Target, an ankyrin repeat domain-containing protein from Clytia hemisphaerica: MRNVTLNDGTTLSFDDVWKILEEKKFAKFEEIFHQKPNIVNSLRDGGIGWTLLMWAVYKDRFDVFVHLMNYPHDFSLVDNVGWNVLHFVGYKGKVRHLEKFDQQTIEKLIDGRDIWNNTPLHYAARWNNHDVIRWLLAKGADPQLKNKDGQRPDEHDECDGVTKEIIRSFRSS

Starting nanobody, numbered sequentially along its chain: QVQLVESGGALVQPGGSLRLSCAASGFTISDAVVRWYRQAPGKEREWVAGMTLFQGYTSYEDSVKGRFTISRDDARNTVYLQMNSLKPEDTAVYYCNVDDIDDYWGQGTQVTVSS

Computed backbone of the complex, before any changes:
Amino acid sequence: MRNVTLNDGTTLSFDDVWKILEEKKFAKFEEIFHQKPNIVNSLRDGGIGWTLLMWAVYKDRFDVFVHLMNYPHDFSLVDNVGWNVLHFVGYKGKVRHLEKFDQQTIEKLIDGRDIWNNTPLHYAARWNNHDVIRWLLAKGADPQLKNKDGQRPDEHDECDGVTKEIIRSFRSS
Amino acid sequence: QVQLVESGGALVQPGGSLRLSCAASGFTISDAVVRWYRQAPGKEREWVAGMTLFQGYTSYEDSVKGRFTISRDDARNTVYLQMNSLKPEDTAVYYCNVDDIDDYWGQGTQVTVSS
Repeated sequence: MRNVTLNDGTTLSFDDVWKILEEKKFAKFEEIFHQKPNIVNSLRDGGIGWTLLMWAVYKDRFDVFVHLMNYPHDFSLVDNVGWNVLHFVGYKGKVRHLEKFDQQTIEKLIDGRDIWNNTPLHYAARWNNHDVIRWLLAKGADPQLKNKDGQRPDEHDECDGVTKEIIRSFRSS
Repeated sequence: QVQLVESGGALVQPGGSLRLSCAASGFTISDAVVRWYRQAPGKEREWVAGMTLFQGYTSYEDSVKGRFTISRDDARNTVYLQMNSLKPEDTAVYYCNVDDIDDYWGQGTQVTVSS
């Protein structure tokens, strides 16, 4: 779903709804949600299939992220390449994003595999997101899982020495 | 200064080909979400193609799938839309959008497919 049509016939695109959130017009977003509750799960950026919540992580808008977390998300949803929200946090997020999820949600998502069989830990490692790497490992992310290239999370060429040390030390302990 | 410039639009015959360019200056597109849109006269702007550069993913609107190809040239900081087998219904102003720091829109480039 790339657009939402309100009760008065007004049509809002994904970009229109995002701009309302980006400008912190949260009361307006709540009005839209009450008319069309499916926007939280079904409204997508048409180019890539991202939800508003995924977009909030990508844009590093923690204020928008926290507001959105008050709504009933289906966290099993993935984008067009199989990224769940933890893949986004691995790529560009922070521990503060992770702390907003309950333990059951973390357990369901933590080793999710995208279309390349990469997990959130694979992306946290590739992008050297050290605090997120530590958090994911402490919460049970499996550092032995291999992607379609046969690589474990610490085996990507872009991993720095700190990333490799964190993961390899955890694996040896 | 941040700029985004579309170019390459032209008048072509049905069945022809064009390559559109979306050149960025003042920022690097290597970590961007790039989207192509088009707007035909009297219609709303519609999504055509998208690329997530960091995921290496491309997707296309059904009516252009198999005919249009999005690609990039990191050295030129440019994204391309290769359009083959053009049809009269592809006539539109084409826009690129780059969504890394702030939403950037270009001015658009006119594509006209007419005999």

All structures and outcomes here were computed, and none has been tested experimentally.

## Trial 1: Position 53

Isoleucine in place of Leu53, in the nanobody's CDR2, was predicted to diminish binding sharply. The leucine had no steady contact with the target, yet the variant could not be docked reliably. Contacts did not explain this, though branching nearer the backbone may have disturbed the loop.

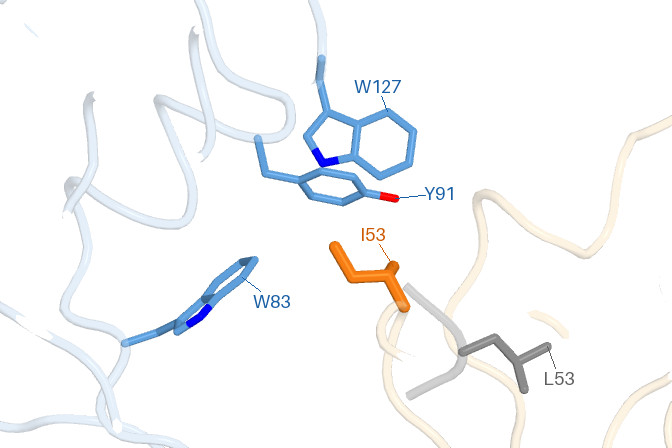
Isoleucine (orange) in place of Leu53 (gray), with target Trp83, Tyr91 and Trp127 (blue). The close-ups each come from a single predicted structure, whose polar contacts are dashed; some don't hold up in repeat predictions, and the text doesn't count them.

## Trial 2: Positions 35 and 54

With asparagine in place of Arg35 (CDR1) and tyrosine in place of Phe54 (CDR2), predicted affinity was much lower. Arg35 had formed a salt bridge with target Asp45, while Phe54 lay against the target's Trp50, Tyr58, Trp83 and Tyr91. No dependable pose emerged. Losing the charge or pushing a hydroxyl among those rings could each have been costly.

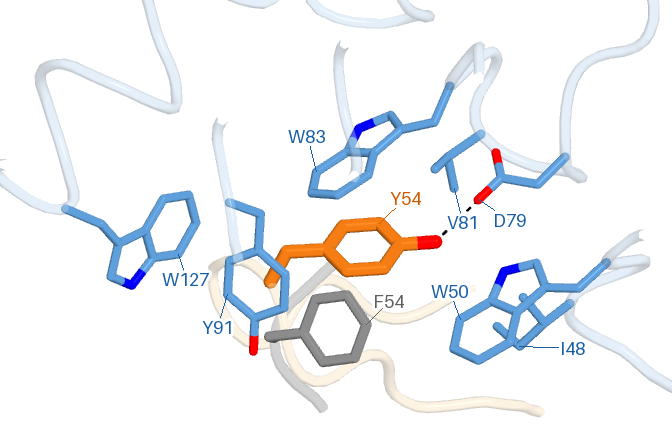
Tyrosine in place of Phe54, with target Trp50, Trp83 and Tyr91.

## Trial 3: Positions 50 and 99

The modelled interaction got weaker with serine in place of Gly50 (CDR2) and tryptophan in place of Asp99 (CDR3). Gly50 had no regular partner, but Asp99 had touched target Trp55 and paired with target Lys59. Tryptophan cannot make that salt bridge, although an uncertain pose left the cause open.

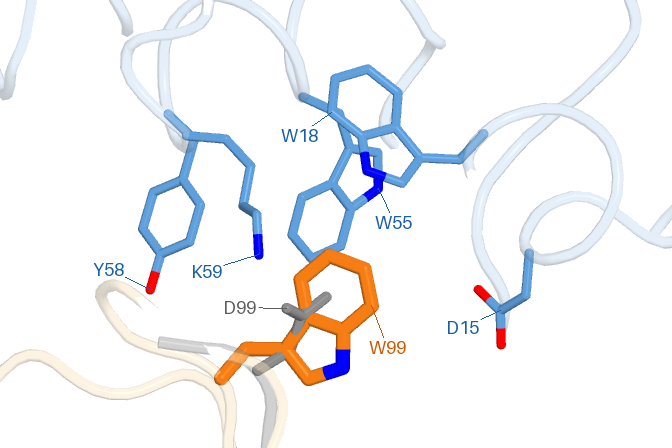
Tryptophan in place of Asp99, with target Trp55, Tyr58 and Lys59.

## Trial 4: Positions 33 and 57

Alanine in place of Val33 (CDR1) and aspartate in place of Tyr57 (CDR2) left predicted affinity far lower. Val33 had nestled against target Ile48, Trp50, Trp55 and Tyr58, and Tyr57 against target Asn80 and Val81. Both swaps removed nonpolar surface, which may be why the model found no convincing fit.

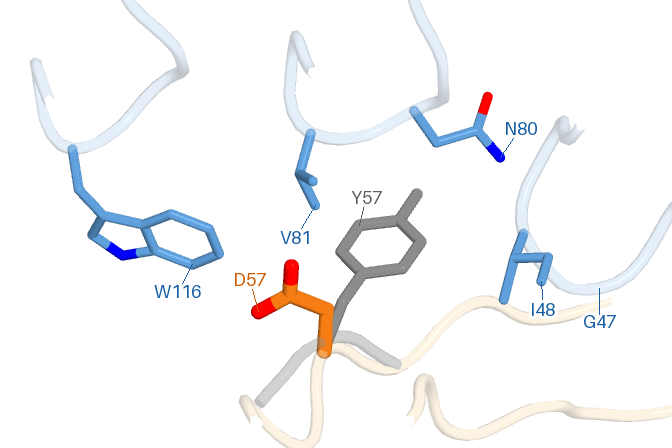
Aspartate in place of Tyr57, laid onto the earlier pose, with target Asn80 and Val81.

## Trial 5: Positions 30 and 52

Arginine in place of Ser30 (CDR1) and valine in place of Thr52 (CDR2) were predicted to boost binding. Ser30 had lacked a steady partner, whereas arginine grazed target Trp127. Valine kept threonine's contact with target Ile48 and added Trp50, so trading a hydroxyl for a methyl plausibly suited this greasy patch. The nanobody's Tyr57 also gained contact with target Ile48 and a hydrogen bond to Asn80. Neither swap could be credited alone, and both entered the baseline, the best design so far.

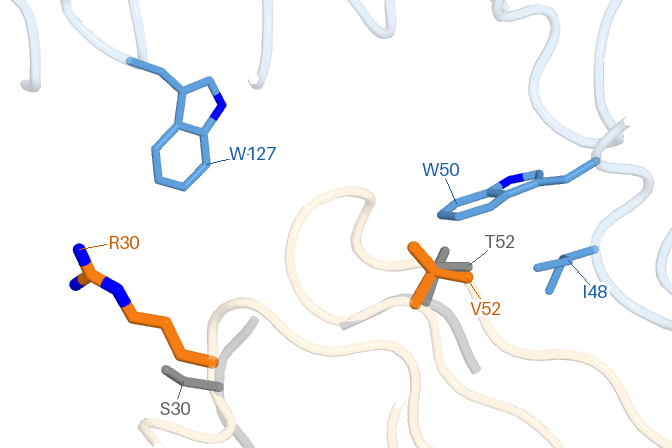
Valine in place of Thr52 and arginine in place of Ser30, with target Ile48, Trp50 and Trp127.

## Trial 6: Positions 52 and 54

Tyrosine in place of Val52, with isoleucine in place of Phe54, made the modelled interaction much weaker. Tyrosine retained valine's partners and reached target Gly47. Isoleucine, however, lost the phenyl ring's contacts with target Trp50 and Tyr58, while gaining a backbone hydrogen bond to Arg126. The nanobody's Asp31 also lost its backbone bond to target Tyr58, suggesting a shifted fit.

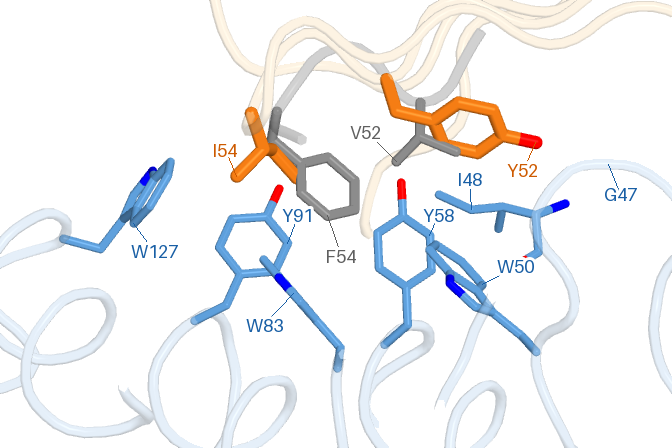
Isoleucine in place of Phe54 and tyrosine in place of Val52, with target Ile48, Trp50 and Tyr58.

## Trial 7: Positions 55 and 57

Predicted affinity was far lower with tyrosine in place of Gln55 and threonine in place of Tyr57, both in CDR2. Gln55 had hydrogen-bonded to target Asp79 while resting on Val81 and Trp83. The variant's placement was unreliable, but a rigid ring might not mimic that flexible amide, and threonine probably lacked Tyr57's reach.

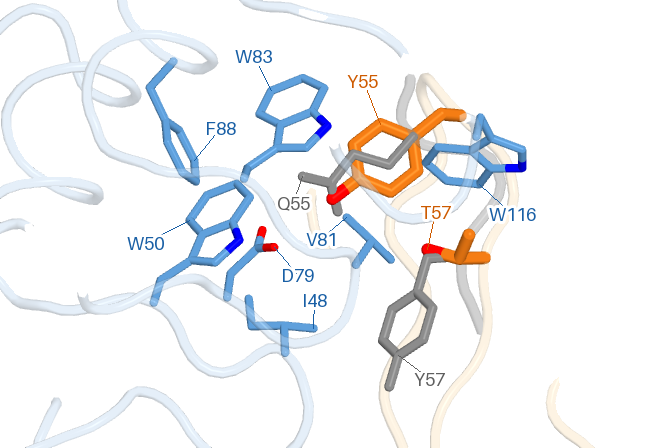
Tyrosine in place of Gln55 and threonine in place of Tyr57, with target Asp79, Val81 and Trp83.

## Trial 8: Positions 35 and 54

Serine in place of Arg35 and histidine in place of Phe54 were predicted to diminish binding greatly. No trustworthy complex resulted. Serine could not supply the salt bridge to target Asp45, and histidine offered the aromatic cluster a smaller, more polar ring. Either might have mattered.

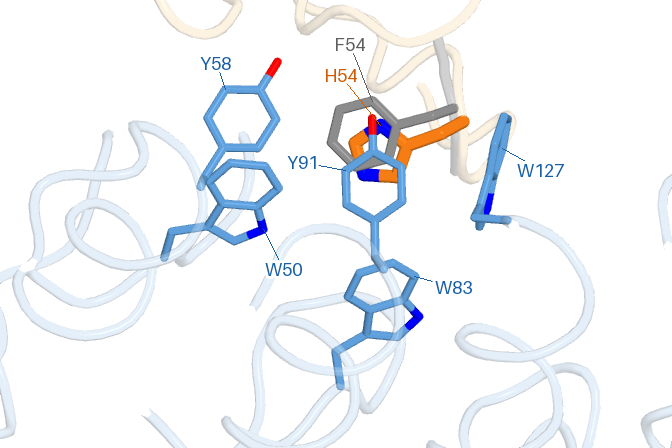
Histidine in place of Phe54, with target Trp50, Tyr58, Trp83, Tyr91 and Trp127.

## Trial 9: Positions 52 and 53

The modelled interaction got far weaker with tyrosine in place of Val52 and serine in place of Leu53. The pose was unresolved. Tyrosine may have been too bulky for valine's spot beside target Ile48 and Trp50, though Leu53 had already proved sensitive on its own.

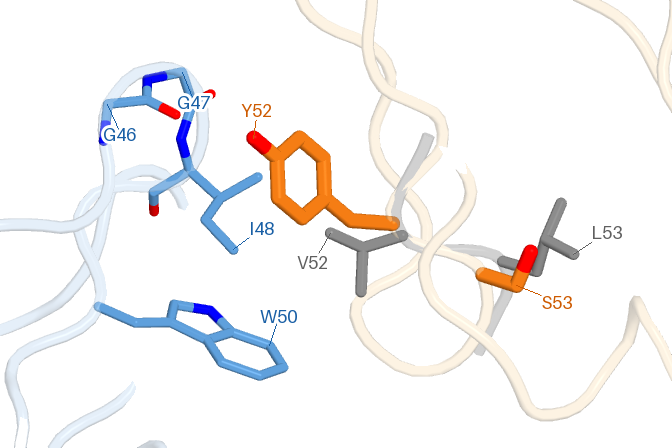
Tyrosine in place of Val52 and serine in place of Leu53, laid onto the earlier pose, with target Ile48 and Trp50.

## Trial 10: Positions 59 and 99

With alanine in place of Ser59 (CDR2) and glycine in place of Asp99, predicted affinity was lower. Alanine still touched target Gly47 but, lacking a hydroxyl, lost the hydrogen bond to its backbone. Glycine only brushed target Trp55 and Tyr58, where aspartate had sat against Trp55. Both losses could have contributed.

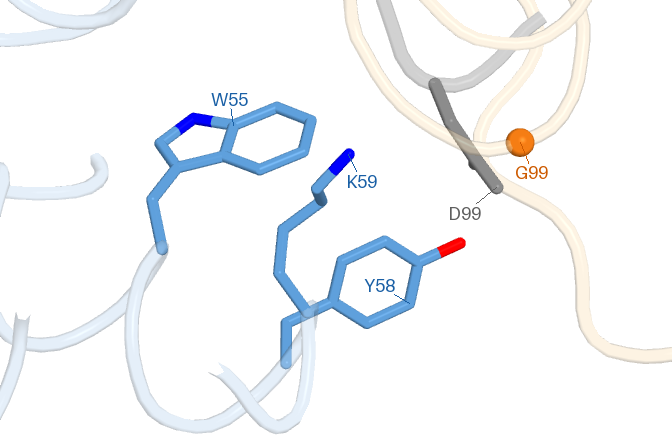
Glycine in place of Asp99, with target Trp55, Tyr58 and Lys59.

## Trial 11: Positions 54 and 102

Tyrosine in place of Phe54 and glutamine in place of Asp102 (CDR3) weakened the modelled interaction greatly. Again the docking was uncertain. Asp102 had no steady target contact, so suspicion fell on the added hydroxyl amid the target's aromatic rings, although that swap was never tested alone.

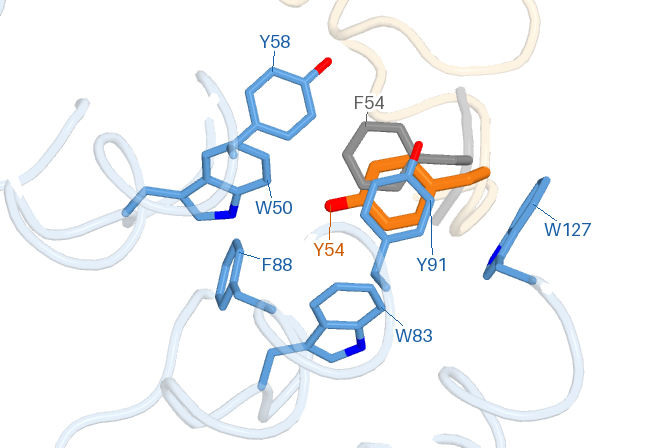
Tyrosine in place of Phe54, with target Trp50, Tyr58, Trp83, Tyr91 and Trp127.

## Trial 12: Positions 30 and 99

Tryptophan in place of Arg30 and tyrosine in place of Asp99 gave a much lower predicted affinity. The light touch on target Trp127 disappeared, while tyrosine kept contact with target Trp55 and added a backbone hydrogen bond to Tyr58. These contacts hardly explained so large a drop, but removing both charges may have mattered.

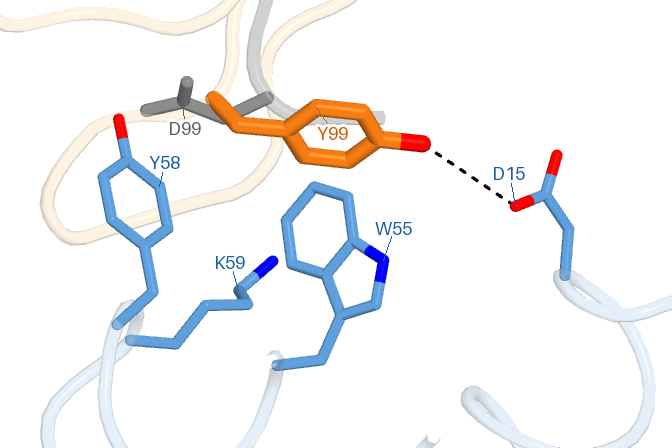
Tyrosine in place of Asp99, with target Trp55, Tyr58 and Lys59.

## Trial 13: Positions 31 and 99

Glutamine in place of Asp31 (CDR1), together with tryptophan in place of Asp99, was predicted to diminish binding steeply. Position 31 traded its backbone hydrogen bond to target Tyr58 for one to Tyr91 and reached Trp127. Tryptophan stayed against target Trp55 and bonded through the backbone to Tyr58. The contacts gave no clear cause, though every replacement of Asp99 had accompanied a loss, perhaps because an acid suited the nearby target Lys59.

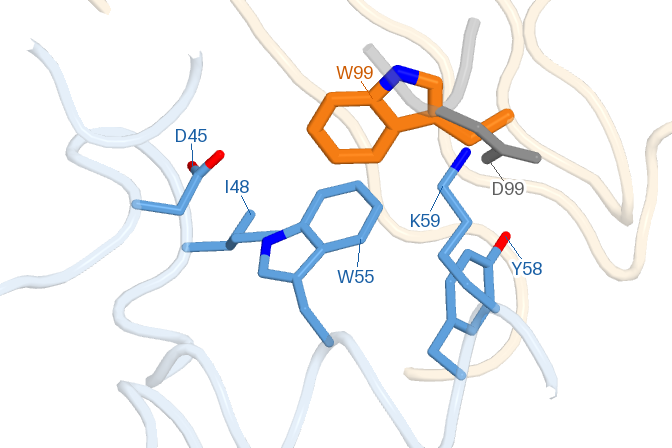
Tryptophan in place of Asp99, with target Trp55, Tyr58 and Lys59.

## Trial 14: Positions 31 and 103

Predicted affinity was higher with arginine in place of Asp31 and serine in place of Asp103 (CDR3). Arginine preserved the backbone hydrogen bond to target Tyr58, added hydrogen bonding with Tyr91, and lay against Tyr91 and Trp127. Its long chain and flat, charged tip suit aromatic faces. Position 103 had no steady contact before or after, making arginine the likelier, though unproven, contributor. Both swaps joined the baseline.

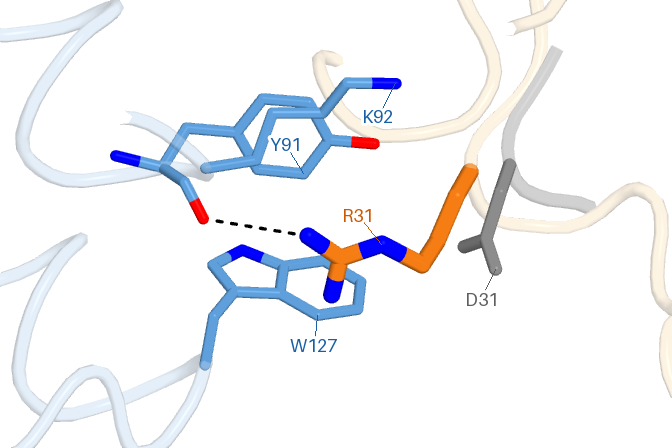
Arginine in place of Asp31, with target Tyr91, Lys92 and Trp127.

## Trial 15: Positions 52 and 57

Histidine in place of Val52 and asparagine in place of Tyr57 made the modelled interaction far weaker. Histidine left target Ile48 for Tyr91, and asparagine lost target Asn80 while bonding to the Ile48 backbone. The nanobody's Phe54 moved from target Trp50 and Tyr58 toward Tyr123 and Arg126. The new contacts apparently could not compensate for the displaced loop.

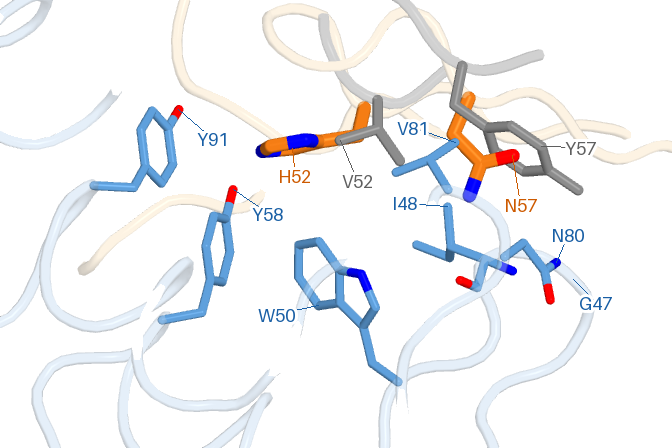
Asparagine in place of Tyr57 and histidine in place of Val52, with target Ile48, Trp50, Asn80 and Tyr91.

## Trial 16: Position 55

Isoleucine in place of Gln55 was predicted to diminish binding. It kept target Trp83 and reached Trp116 and Tyr123, but lost Val81 and the hydrogen bond to Asp79. The nanobody's Arg31 also lost its bond to target Tyr58, and Val52 its contact with Trp50. Glutamine's amide probably helped hold the loop in register.

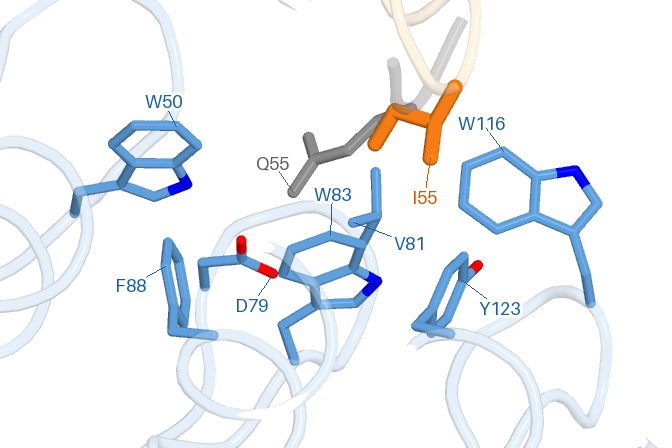
Isoleucine in place of Gln55, with target Asp79, Val81, Trp83, Trp116 and Tyr123.

## Trial 17: Position 102

Glutamate in place of Asp102 left predicted affinity essentially unchanged. Both acids only skimmed target Lys59, so the extra length seemed to add nothing, and the baseline kept aspartate.

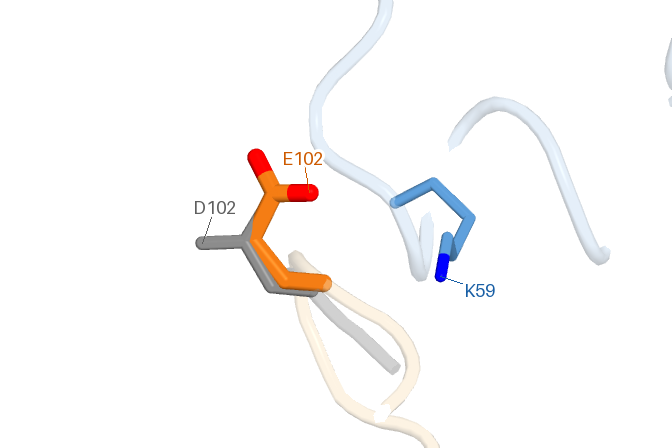
Glutamate in place of Asp102, with target Lys59.

## Trial 18: Position 56

With asparagine in place of Gly56 (CDR2), the modelled interaction got stronger. Neither residue steadily touched the target, and the nanobody's Arg31 lost its hydrogen bond to the backbone of target Tyr91, so contacts did not explain the gain. Asparagine tolerates turn geometries often occupied by glycine and may have steadied the loop. The swap was kept.

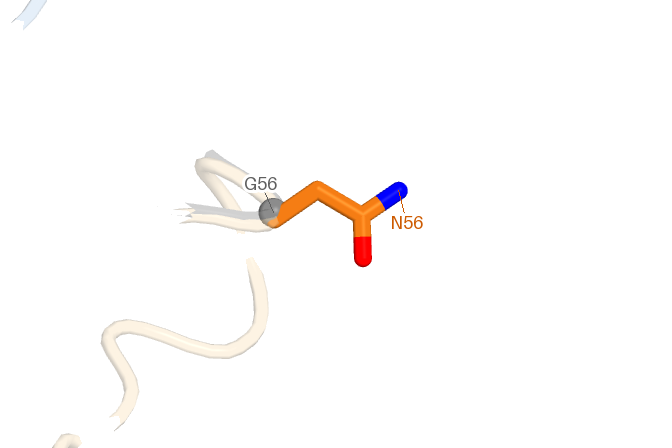
Asparagine in place of Gly56, with no target residue close enough to draw.

## What this target wants

The best design carried Arg30, Arg31, Val52, Asn56 and Ser103, with a confidently modelled interface and far higher predicted affinity than the start: QVQLVESGGALVQPGGSLRLSCAASGFTIRRAVVRWYRQAPGKEREWVAGMVLFQNYTSYEDSVKGRFTISRDDARNTVYLQMNSLKPEDTAVYYCNVDDIDSYWGQGTQVTVSS

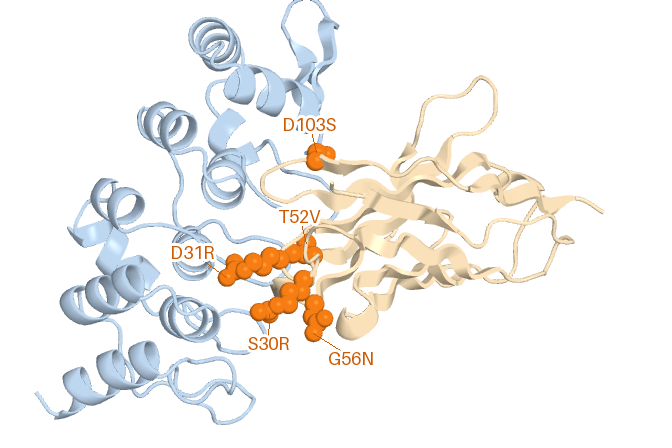
The final complex, with the target pale blue, the nanobody pale orange and the changed side chains as orange spheres.

The predictions favored a close fit to the target's aromatic surface: phenylalanine at nanobody position 54 among Trp50, Tyr58, Trp83, Tyr91 and Trp127, with compact valines at 33 and 52 against Trp50. Around this core, they favored nanobody Gln55 bonding to target Asp79, Tyr57 to Asn80, and Ser59 to the Gly47 backbone.

Complementary charges completed the final model, pairing nanobody Arg30 with target Glu158, Arg35 with Asp45, Asp99 with Lys59, and Asp100 with Lys92. Nanobody Arg31 lay along target Tyr91 and Trp127.

The predictions argued against rings at 52 or 99, nonpolar isoleucine at 55, shorter side chains at 57, and replacing Arg35 or Phe54, although most of that evidence came from paired swaps. They also favored leucine at 53 and asparagine at 56, neither of which steadily touched the target.